Student: The target is pantetheine-phosphate adenylyltransferase from an unclassified Mesosutterella: MKPVRAVYPGTFDPFTLGHRDILERAAGLFSHVTVAVAESTLKKTLFSAQERAALAEGEIKGISNADVRIFRGLLRDFVLQEGYGAIVRGIRGVSDFSYEVQMAGVNRMLVPEAETLFLMTQPSFEFVTSSSVREIGSLGGSLEGFVSESVARAVRAKFGRGESSVCCEQR

The starting nanobody, numbered sequentially, is: EVQLVESGGGQVETGGSLRLSCQASGSNTDGISMAWFRQRPGKEREFVATISTLGGVPTYGSSVKGRFTISRDNAKSTVYLQMNSLKPEDTAVYYCYAVKGEDFSWGQGTQVTVSS

Structure prediction before any mutation:
């Protein structure tokens, strides 16, 4: 069997239980999986790239064939430089599908050496997204079921500036 | 943008039942993930229930499991929360929450009051 190394790219702001689920599935299929944290993004992030990578690193303990890396610039360059044969993308539900298929088409054109594979999360993680984690965290809500306790503490620390955080009065 | 309208709240005695509904409207509501949250007096907003768009698999918060049942009518873009064996601790504003990709929306909330 020819070993294939996979890359699981994303912003991971922060890494969620849904991301962990996809990573575990990918680690069962490939010789190695790199969680590739995008250093640059056009949108504002809650955590720095270093923080996002550190949170992901903490969550992959116990998965012996996985690591975390930060990449800058184009994913295609990273994939080609490192020799990944597969790009893993997570599908949570129906709403992800059309976007992910379009991106897979783009990746096939730019990086024909690597195959894009879609892995579906467990149904219970369908609405678990980094944006939901950030929104719920900003409201002081419980993050149980969305992220690990370690990540939950990091999110609360980013928002834990006290009672002056009055998001609930507005909605 | 997706707009969410909750209904079905009200006052009920301990042990009673209520059924909440949340209808999503606006552009492109197909495949939208929907959930119920609640905010009890003086408490943080907390997860109550969700149901997957594929397969109809429910997930419940620990405090409501076994008493609440979530269901979905995809044709109407509506989720329902059947609340049975209600306790005073279930008194809260119940919020509908929707996610599509990176976008999210909250409903205005519906009050549920469980009297002892």
């Amino acid at each position: 069997m020819k070993p294939v190394r996979a890359v699981y790219p994303g912003t991971f702001d922060p890494f969620t239980l849904g991301h962990r689920d996809i990573l575990e599935r990918a680690a069962g299929l490939f010789s190695h999986v790199t969680v590739a944290v995008a250093e640059s993004t056009l949108k504002k992030t809650l955590f720095s790239a270093q923080e996002r990578a550190a949170l992901a690193e903490g969550e992959i303990k116990g998965i012996s064939n996985a690591d975390v890396r930060i990449f800058r610039g184009l994913l295609r360059d990273f994939v080609l430089q490192e020799g990944y044969g597969a790009i893993v993308r997570g599908i949570r539900g129906v709403s992800d599908f059309s976007y992910e298929v379009q991106m897979a088409g783009v990746n096939r054109m730019l990086v024909p050496e690597a195959e894009t594979l879609f892995l579906m999360t467990q149904p219970s993680f369908e609405f678990v997204t980094s944006s939901s984690v950030r929104e719920i965290g900003s409201l002081g809500g419980s993050l149980e079921g969305f992220v690990s306790e370690s990540v939950a503490r990091a999110v609360r620390a980013k928002f834990g500036r006290g009672e002056s955080s009055v998001c609930c009065e507005q909605r | 943008e997706v707009q969410l309208v909750e209904s079905g709240g009200g006052q009920v005695e301990t042990g009673g039942s209520l059924r909440l509904s949340c209808q999503a409207s606006g552009s492109n509501t197909d495949g939208i993930s929907m959930a119920w949250f609640r905010q009890r007096p003086g408490k943080e907003r907390e997860f109550v229930a969700t149901i997957s768009t594929l397969g109809g698999v429910p997930t419940y918060g620990s405090s409501v499991k076994g008493r609440f049942t979530i269901s979905r009518d995809n044709a109407k873009s509506t989720v329902y929360l059947q609340m049975n064996s209600l306790k005073p601790e279930d008194t809260a504003v119940y919020y509908c929450y929707a996610v599509k990709g990176e976008d999210f929306s909250w409903g205005q909330g519906t009050q549920v009051t469980v009297s002892s």

Tutor: All structures and binding effects here are computed predictions, not measurements.

Student: The first candidate is G31H/T50V/S52L/F104R. Gly31 grazes target Val94 and Ser95, while Thr50, Ser52 and Phe104 rest against target Phe127, Pro123 and Glu135, respectively. What happens?

Tutor: It comes out far behind the starting template in the prediction, with no reliable pose. Leucine may crowd target Pro123, but no single mutation can be blamed.

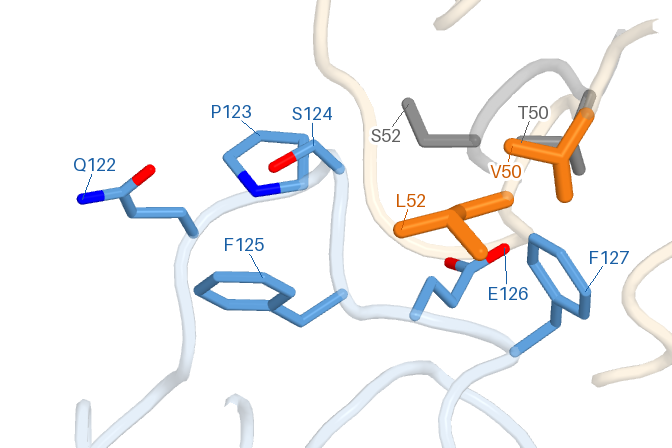
S52L/T50V overlaid on the template's pose near target Pro123 and Phe127, with old side chains gray, new ones orange and target residues blue. Here and below, any dashes link polar atoms that lie close in one sampled model; the description keeps to bonds found in a majority of the models.

Student: What about F104Y, where phenylalanine lies against target Glu135?

Tutor: The prediction is about level, so the template stays. Tyrosine keeps that contact and adds a hydrogen bond to Glu135, perhaps only repaying the cost of shedding water.

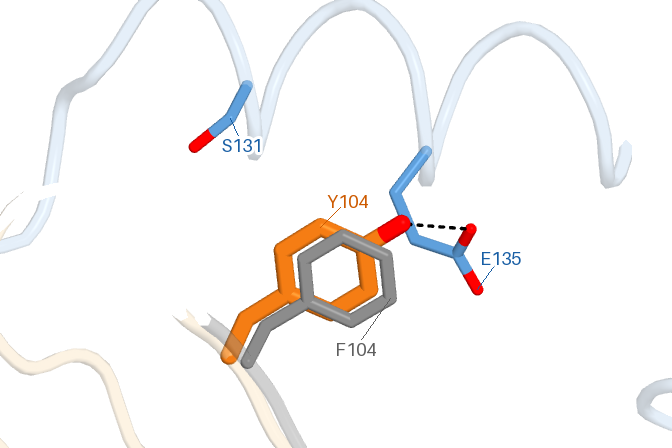
F104Y beside target Ser131 and Glu135.

Student: And L54I/F104N? Leu54 contacts target Val94 and Met120, and Phe104 meets target Glu135.

Tutor: This comes out ahead in the prediction and becomes the template. Ile54 sits against target Gly93 and Val94, Asn104 only skims the surface, and binder Ser33 loses its hydrogen bond to target Glu126. Isoleucine's branching may fit better, though neither mutation is isolated.

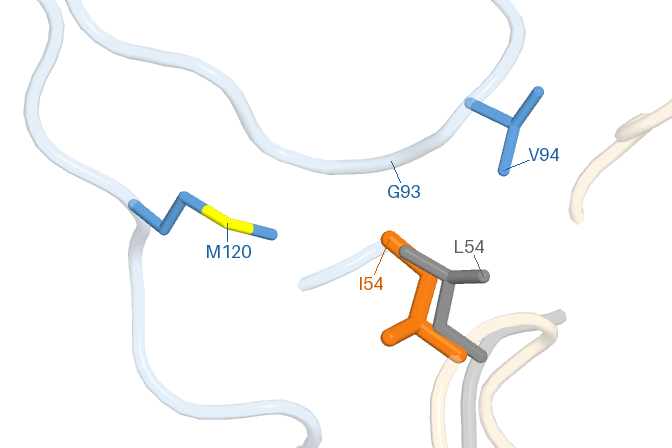
L54I among target Gly93, Val94 and Met120.

Student: Next is A35V/V57I/K100W/N104F. Ala35 touches target Phe127 and Val57 target Pro123. Lys100 brushes target Ser95, and Asn104 target Ser131, Ser132 and Glu135.

Tutor: Ahead in the prediction, it takes over as template. Val35, Ile57 and Trp100 keep the same partners, while Phe104 settles against target Ser131 and Glu135. The binder regains Ser33's bond and adds Gly101 backbone bonds to target Arg92 and Ser95, although its Glu102 loses a salt bridge to target Lys43. Fuller nonpolar packing may help, but credit belongs to the set.

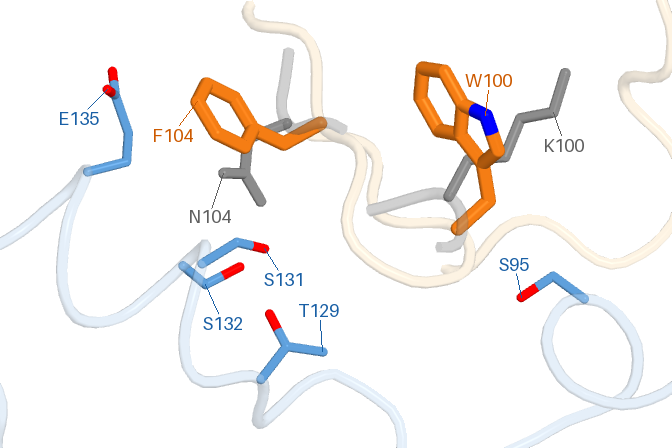
N104F/K100W near target Ser95, Ser131 and Glu135.

Student: How does V35Q/T59H/V99T/E102K fare? Val35 contacts target Phe127, Thr59 grazes target Ser124, and Val99 skims target Phe127, Thr129 and Ser132. Glu102 makes a salt bridge to target Arg92 and a backbone bond to target Ser131.

Tutor: It falls far behind in the prediction. His59 gains a hydrogen bond to target Ser124's backbone, but Ser33's bond disappears, and Lys102 trades the salt bridge for a like charge near target Lys43. Repulsion is plausible, as is a cost for polar Gln35 against target Phe127.

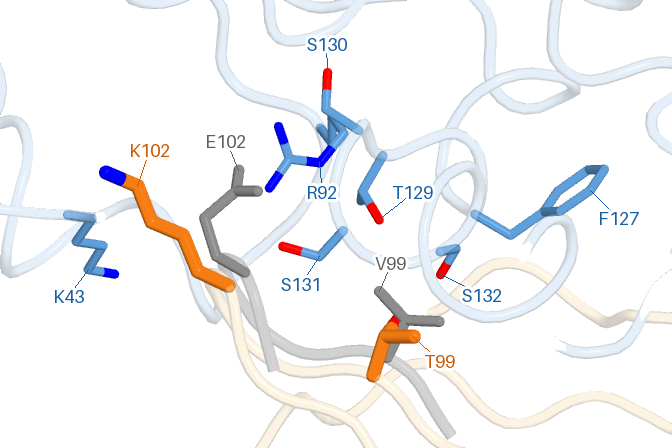
E102K/V99T near target Lys43, Arg92 and Ser132.

Student: What of Y97W? Tyr97 touches and hydrogen-bonds to target Ser132.

Tutor: The prediction puts it far behind. Tryptophan contacts target Ser132, Ile136 and Phe146 but loses the hydrogen bond, and binder Phe104 and Trp106 each give up a contact. Extra bulk apparently cannot replace the hydroxyl and may disturb its neighbours.

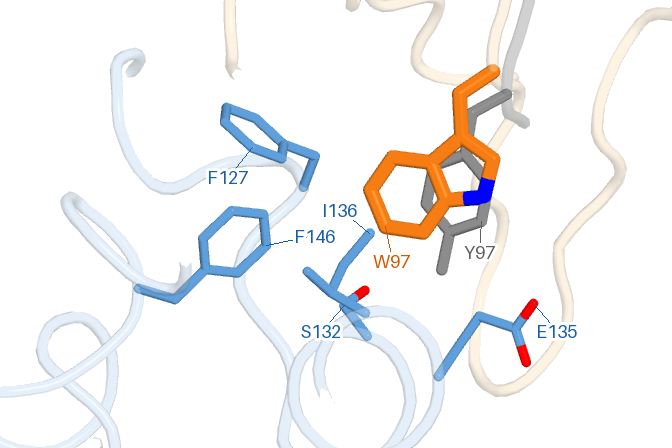
Y97W beside target Ser132, Ile136 and Phe146.

Student: And V35Q/I54S/W100Q/E102W? On the target, the old residues meet Phe127, Gly93 and Val94, Ser95 (lightly), and Arg92 and Ser131, respectively.

Tutor: It lands far behind in the prediction, without a dependable pose. Losing nonpolar packing and the salt bridge together could explain that.

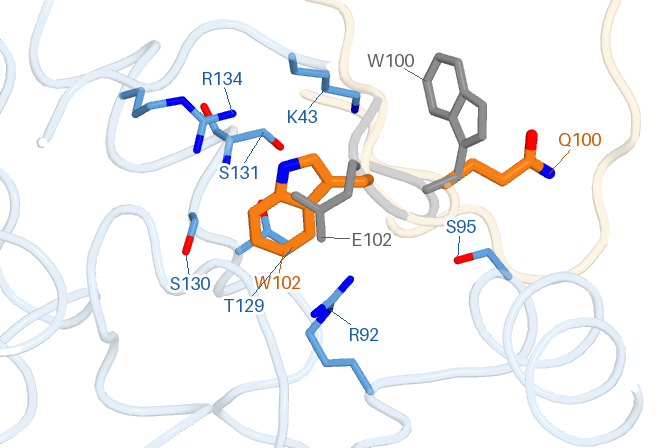
E102W/W100Q overlaid on the template's pose near target Arg92, Ser95 and Ser131.

Student: Then T53I/Y97W? Thr53 lies against target Glu126, hydrogen-bonding through both backbone and side chain, and Tyr97 bonds to target Ser132.

Tutor: This pair comes out far behind in the prediction. Ile53 keeps only the backbone bond, binder Ser33 lets go of target Glu126, and Trp97 again lacks tyrosine's bond. Since Y97W alone is so costly, isoleucine's share is unclear.

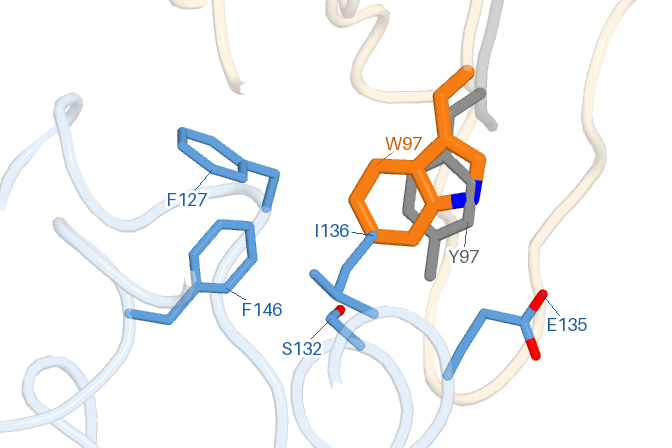
Y97W among target Phe127, Ser132 and Ile136.

Student: Consider G31D/S33D/T53Q/W100R. Ser33 and Thr53 hydrogen-bond to target Glu126, while Gly31 and Trp100 make glancing contact around target Ser95.

Tutor: In the prediction it trails far behind, and no trustworthy pose emerges. Asp33 would put a negative charge beside target Glu126, a likely but unisolated cause.

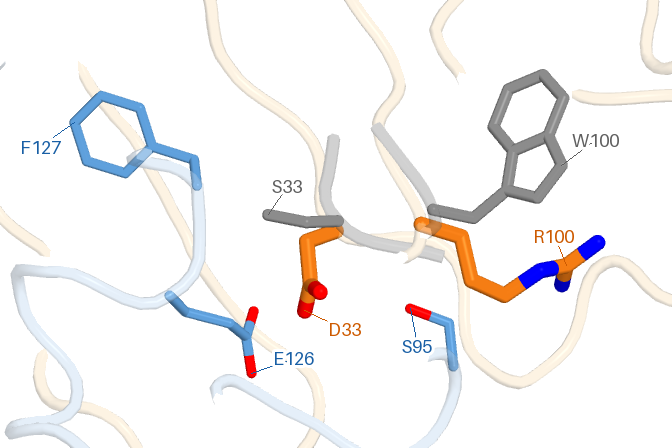
W100R/S33D overlaid on the template's pose near target Ser95 and Glu126.

Student: What about V35D/T53A, changing the valine on target Phe127 and the threonine bonded to target Glu126?

Tutor: That ends up far behind in the prediction, its pose uncertain. Burying a charge against an aromatic ring is usually costly, and alanine has no hydroxyl to offer, so either could contribute.

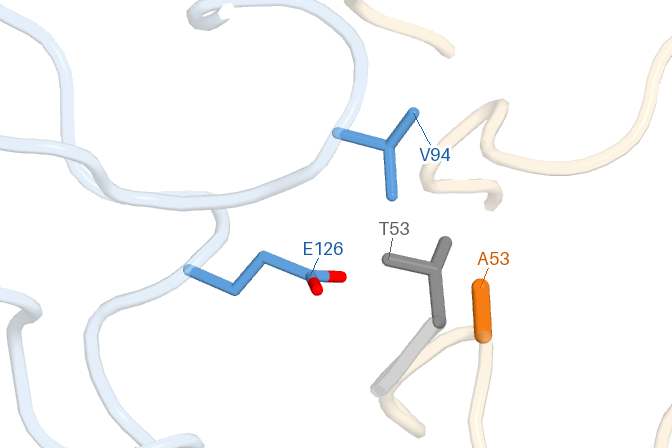
T53A overlaid on the template's pose near target Val94 and Glu126.

Student: And S52K, where serine nestles against target Pro123?

Tutor: This mutation alone sends the candidate far behind in the prediction. With no reliable pose to inspect, the inference is that a long, charged side chain does not fit there.

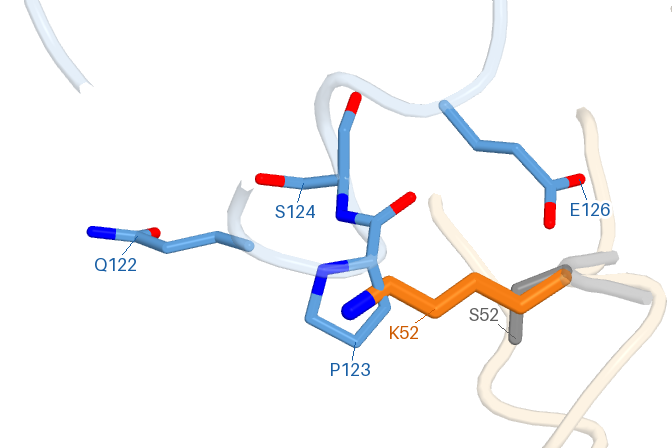
S52K overlaid on the template's pose near target Pro123 and Glu126.

Student: How about I51R/V99N? Ile51 only brushes target Glu126, and Val99 target Phe127, Thr129 and Ser132.

Tutor: It comes out far behind in the prediction, lacking a convincing pose. Such faint contacts do not explain why, but these nonpolar residues may support the nanobody's own structure.

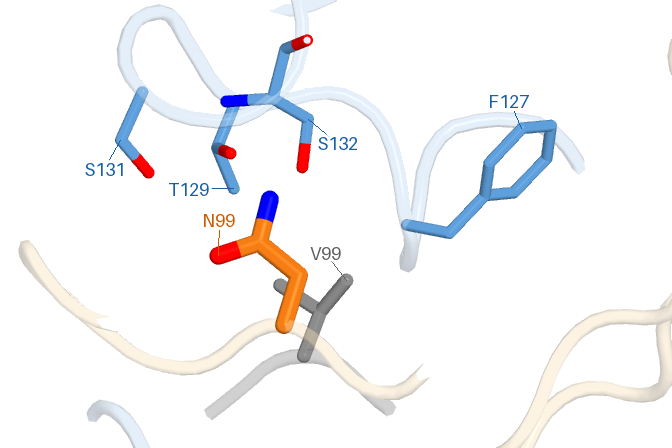
V99N overlaid on the template's pose near target Phe127, Thr129 and Ser132.

Student: Next is S33M/T50M/T53N/Y97T. Ser33 and Thr53 bond to target Glu126, Thr50 touches target Phe127, and Tyr97 bonds to target Ser132.

Tutor: The prediction leaves it far behind, in a different pose. Met33 meets target Leu74 and Met50 target Leu110, while Asn53 and Thr97 find no lasting partner. The replaced residues probably help hold the original orientation.

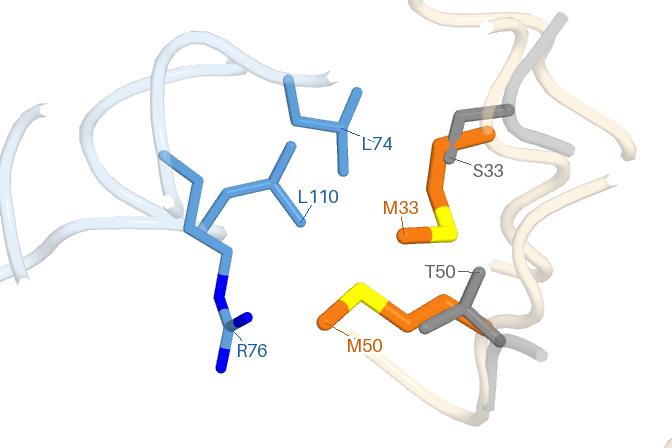
S33M/T50M near target Leu74 and Leu110, with the template overlaid on the new pose.

Student: What does G101R do? Glycine's backbone hydrogen-bonds to target Arg92 and Ser95.

Tutor: It comes out ahead in the prediction and becomes the template. Arg101 keeps both bonds and lies against target Tyr99. Arginine's long chain and flat end suit aromatic rings, so that added contact probably explains the gain.

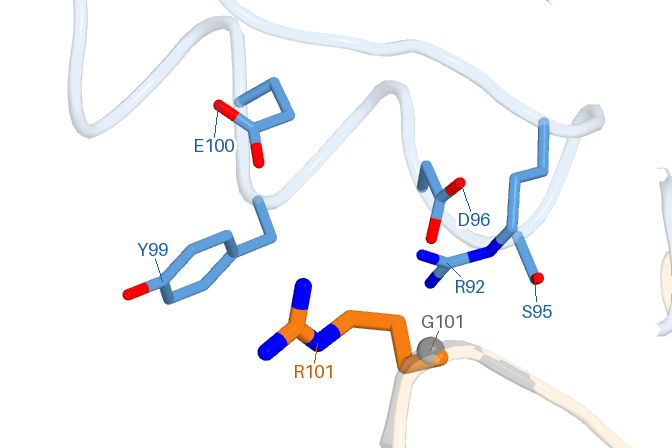
G101R beside target Arg92, Ser95 and Tyr99.

Student: And I57V/P58T/W100L/R101G? Ile57 touches target Pro123, Pro58 has no steady partner, Trp100 grazes target Ser95, and Arg101 holds target Arg92, Ser95 and Tyr99.

Tutor: This drops far behind in the prediction. Val57, Thr58 and Leu100 show unchanged contacts, but Gly101 keeps only the bond to target Arg92, and Ser33's bond goes. Those losses may matter, as may losing proline's rigidity.

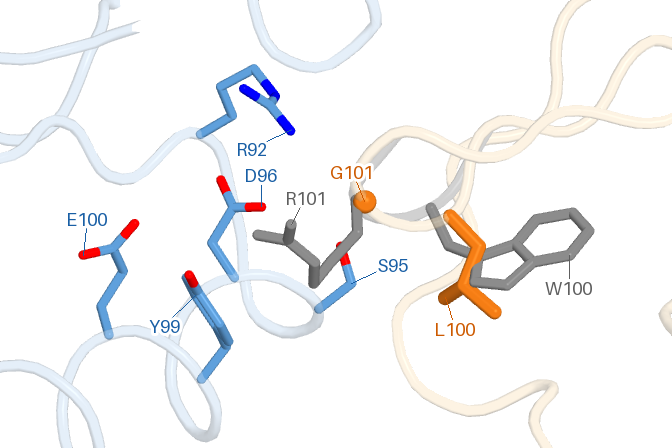
R101G/W100L near target Arg92, Ser95 and Tyr99.

Student: Which design is best overall?

Tutor: The one carrying A35V/L54I/V57I/K100W/G101R, which has a confidently modelled interface and comes out far ahead of the start in the prediction: EVQLVESGGGQVETGGSLRLSCQASGSNTDGISMVWFRQRPGKEREFVATISTIGGIPTYGSSVKGRFTISRDNAKSTVYLQMNSLKPEDTAVYYCYAVWREDFSWGQGTQVTVSS

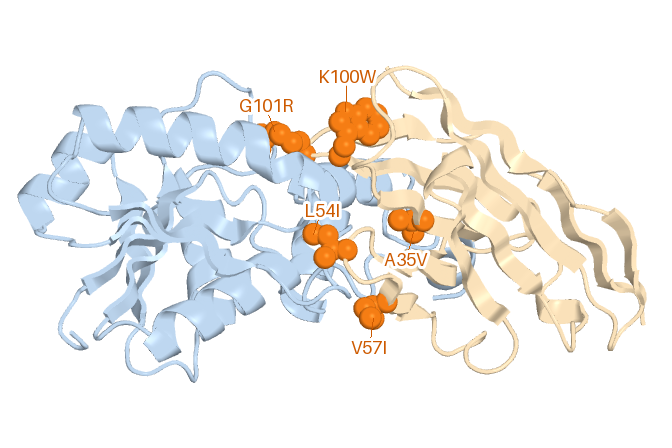
The final complex, with the target pale blue, the binder pale orange and side chains differing from the start as orange spheres.

Student: So what does this target want from a binder?

Tutor: The predictions favor nonpolar cover: binder Val35, Phe47 and Thr50 on target Phe127, Ile54 on target Gly93 and Val94, and Phe37 on target Ile136 and Phe146. Target Pro123 suits binder Ile57 alongside a small residue at 52.

They also favor hydroxyls at binder 33 and 53 for target Glu126, tyrosine at 97 for target Ser132, arginine at 101 for target Tyr99, and an acid at 102 for target Arg92. Binder Phe104 and Trp106 cover target Glu135, though 104 tolerates some change, and binder Arg45 pairs backbones with target Ser142.

The clearest things to avoid are lysine at binder 52 and tryptophan at 97. Polar residues at 35, an acid at 33 and a positive charge at 102 also look unfavorable, though only on evidence from combined mutations.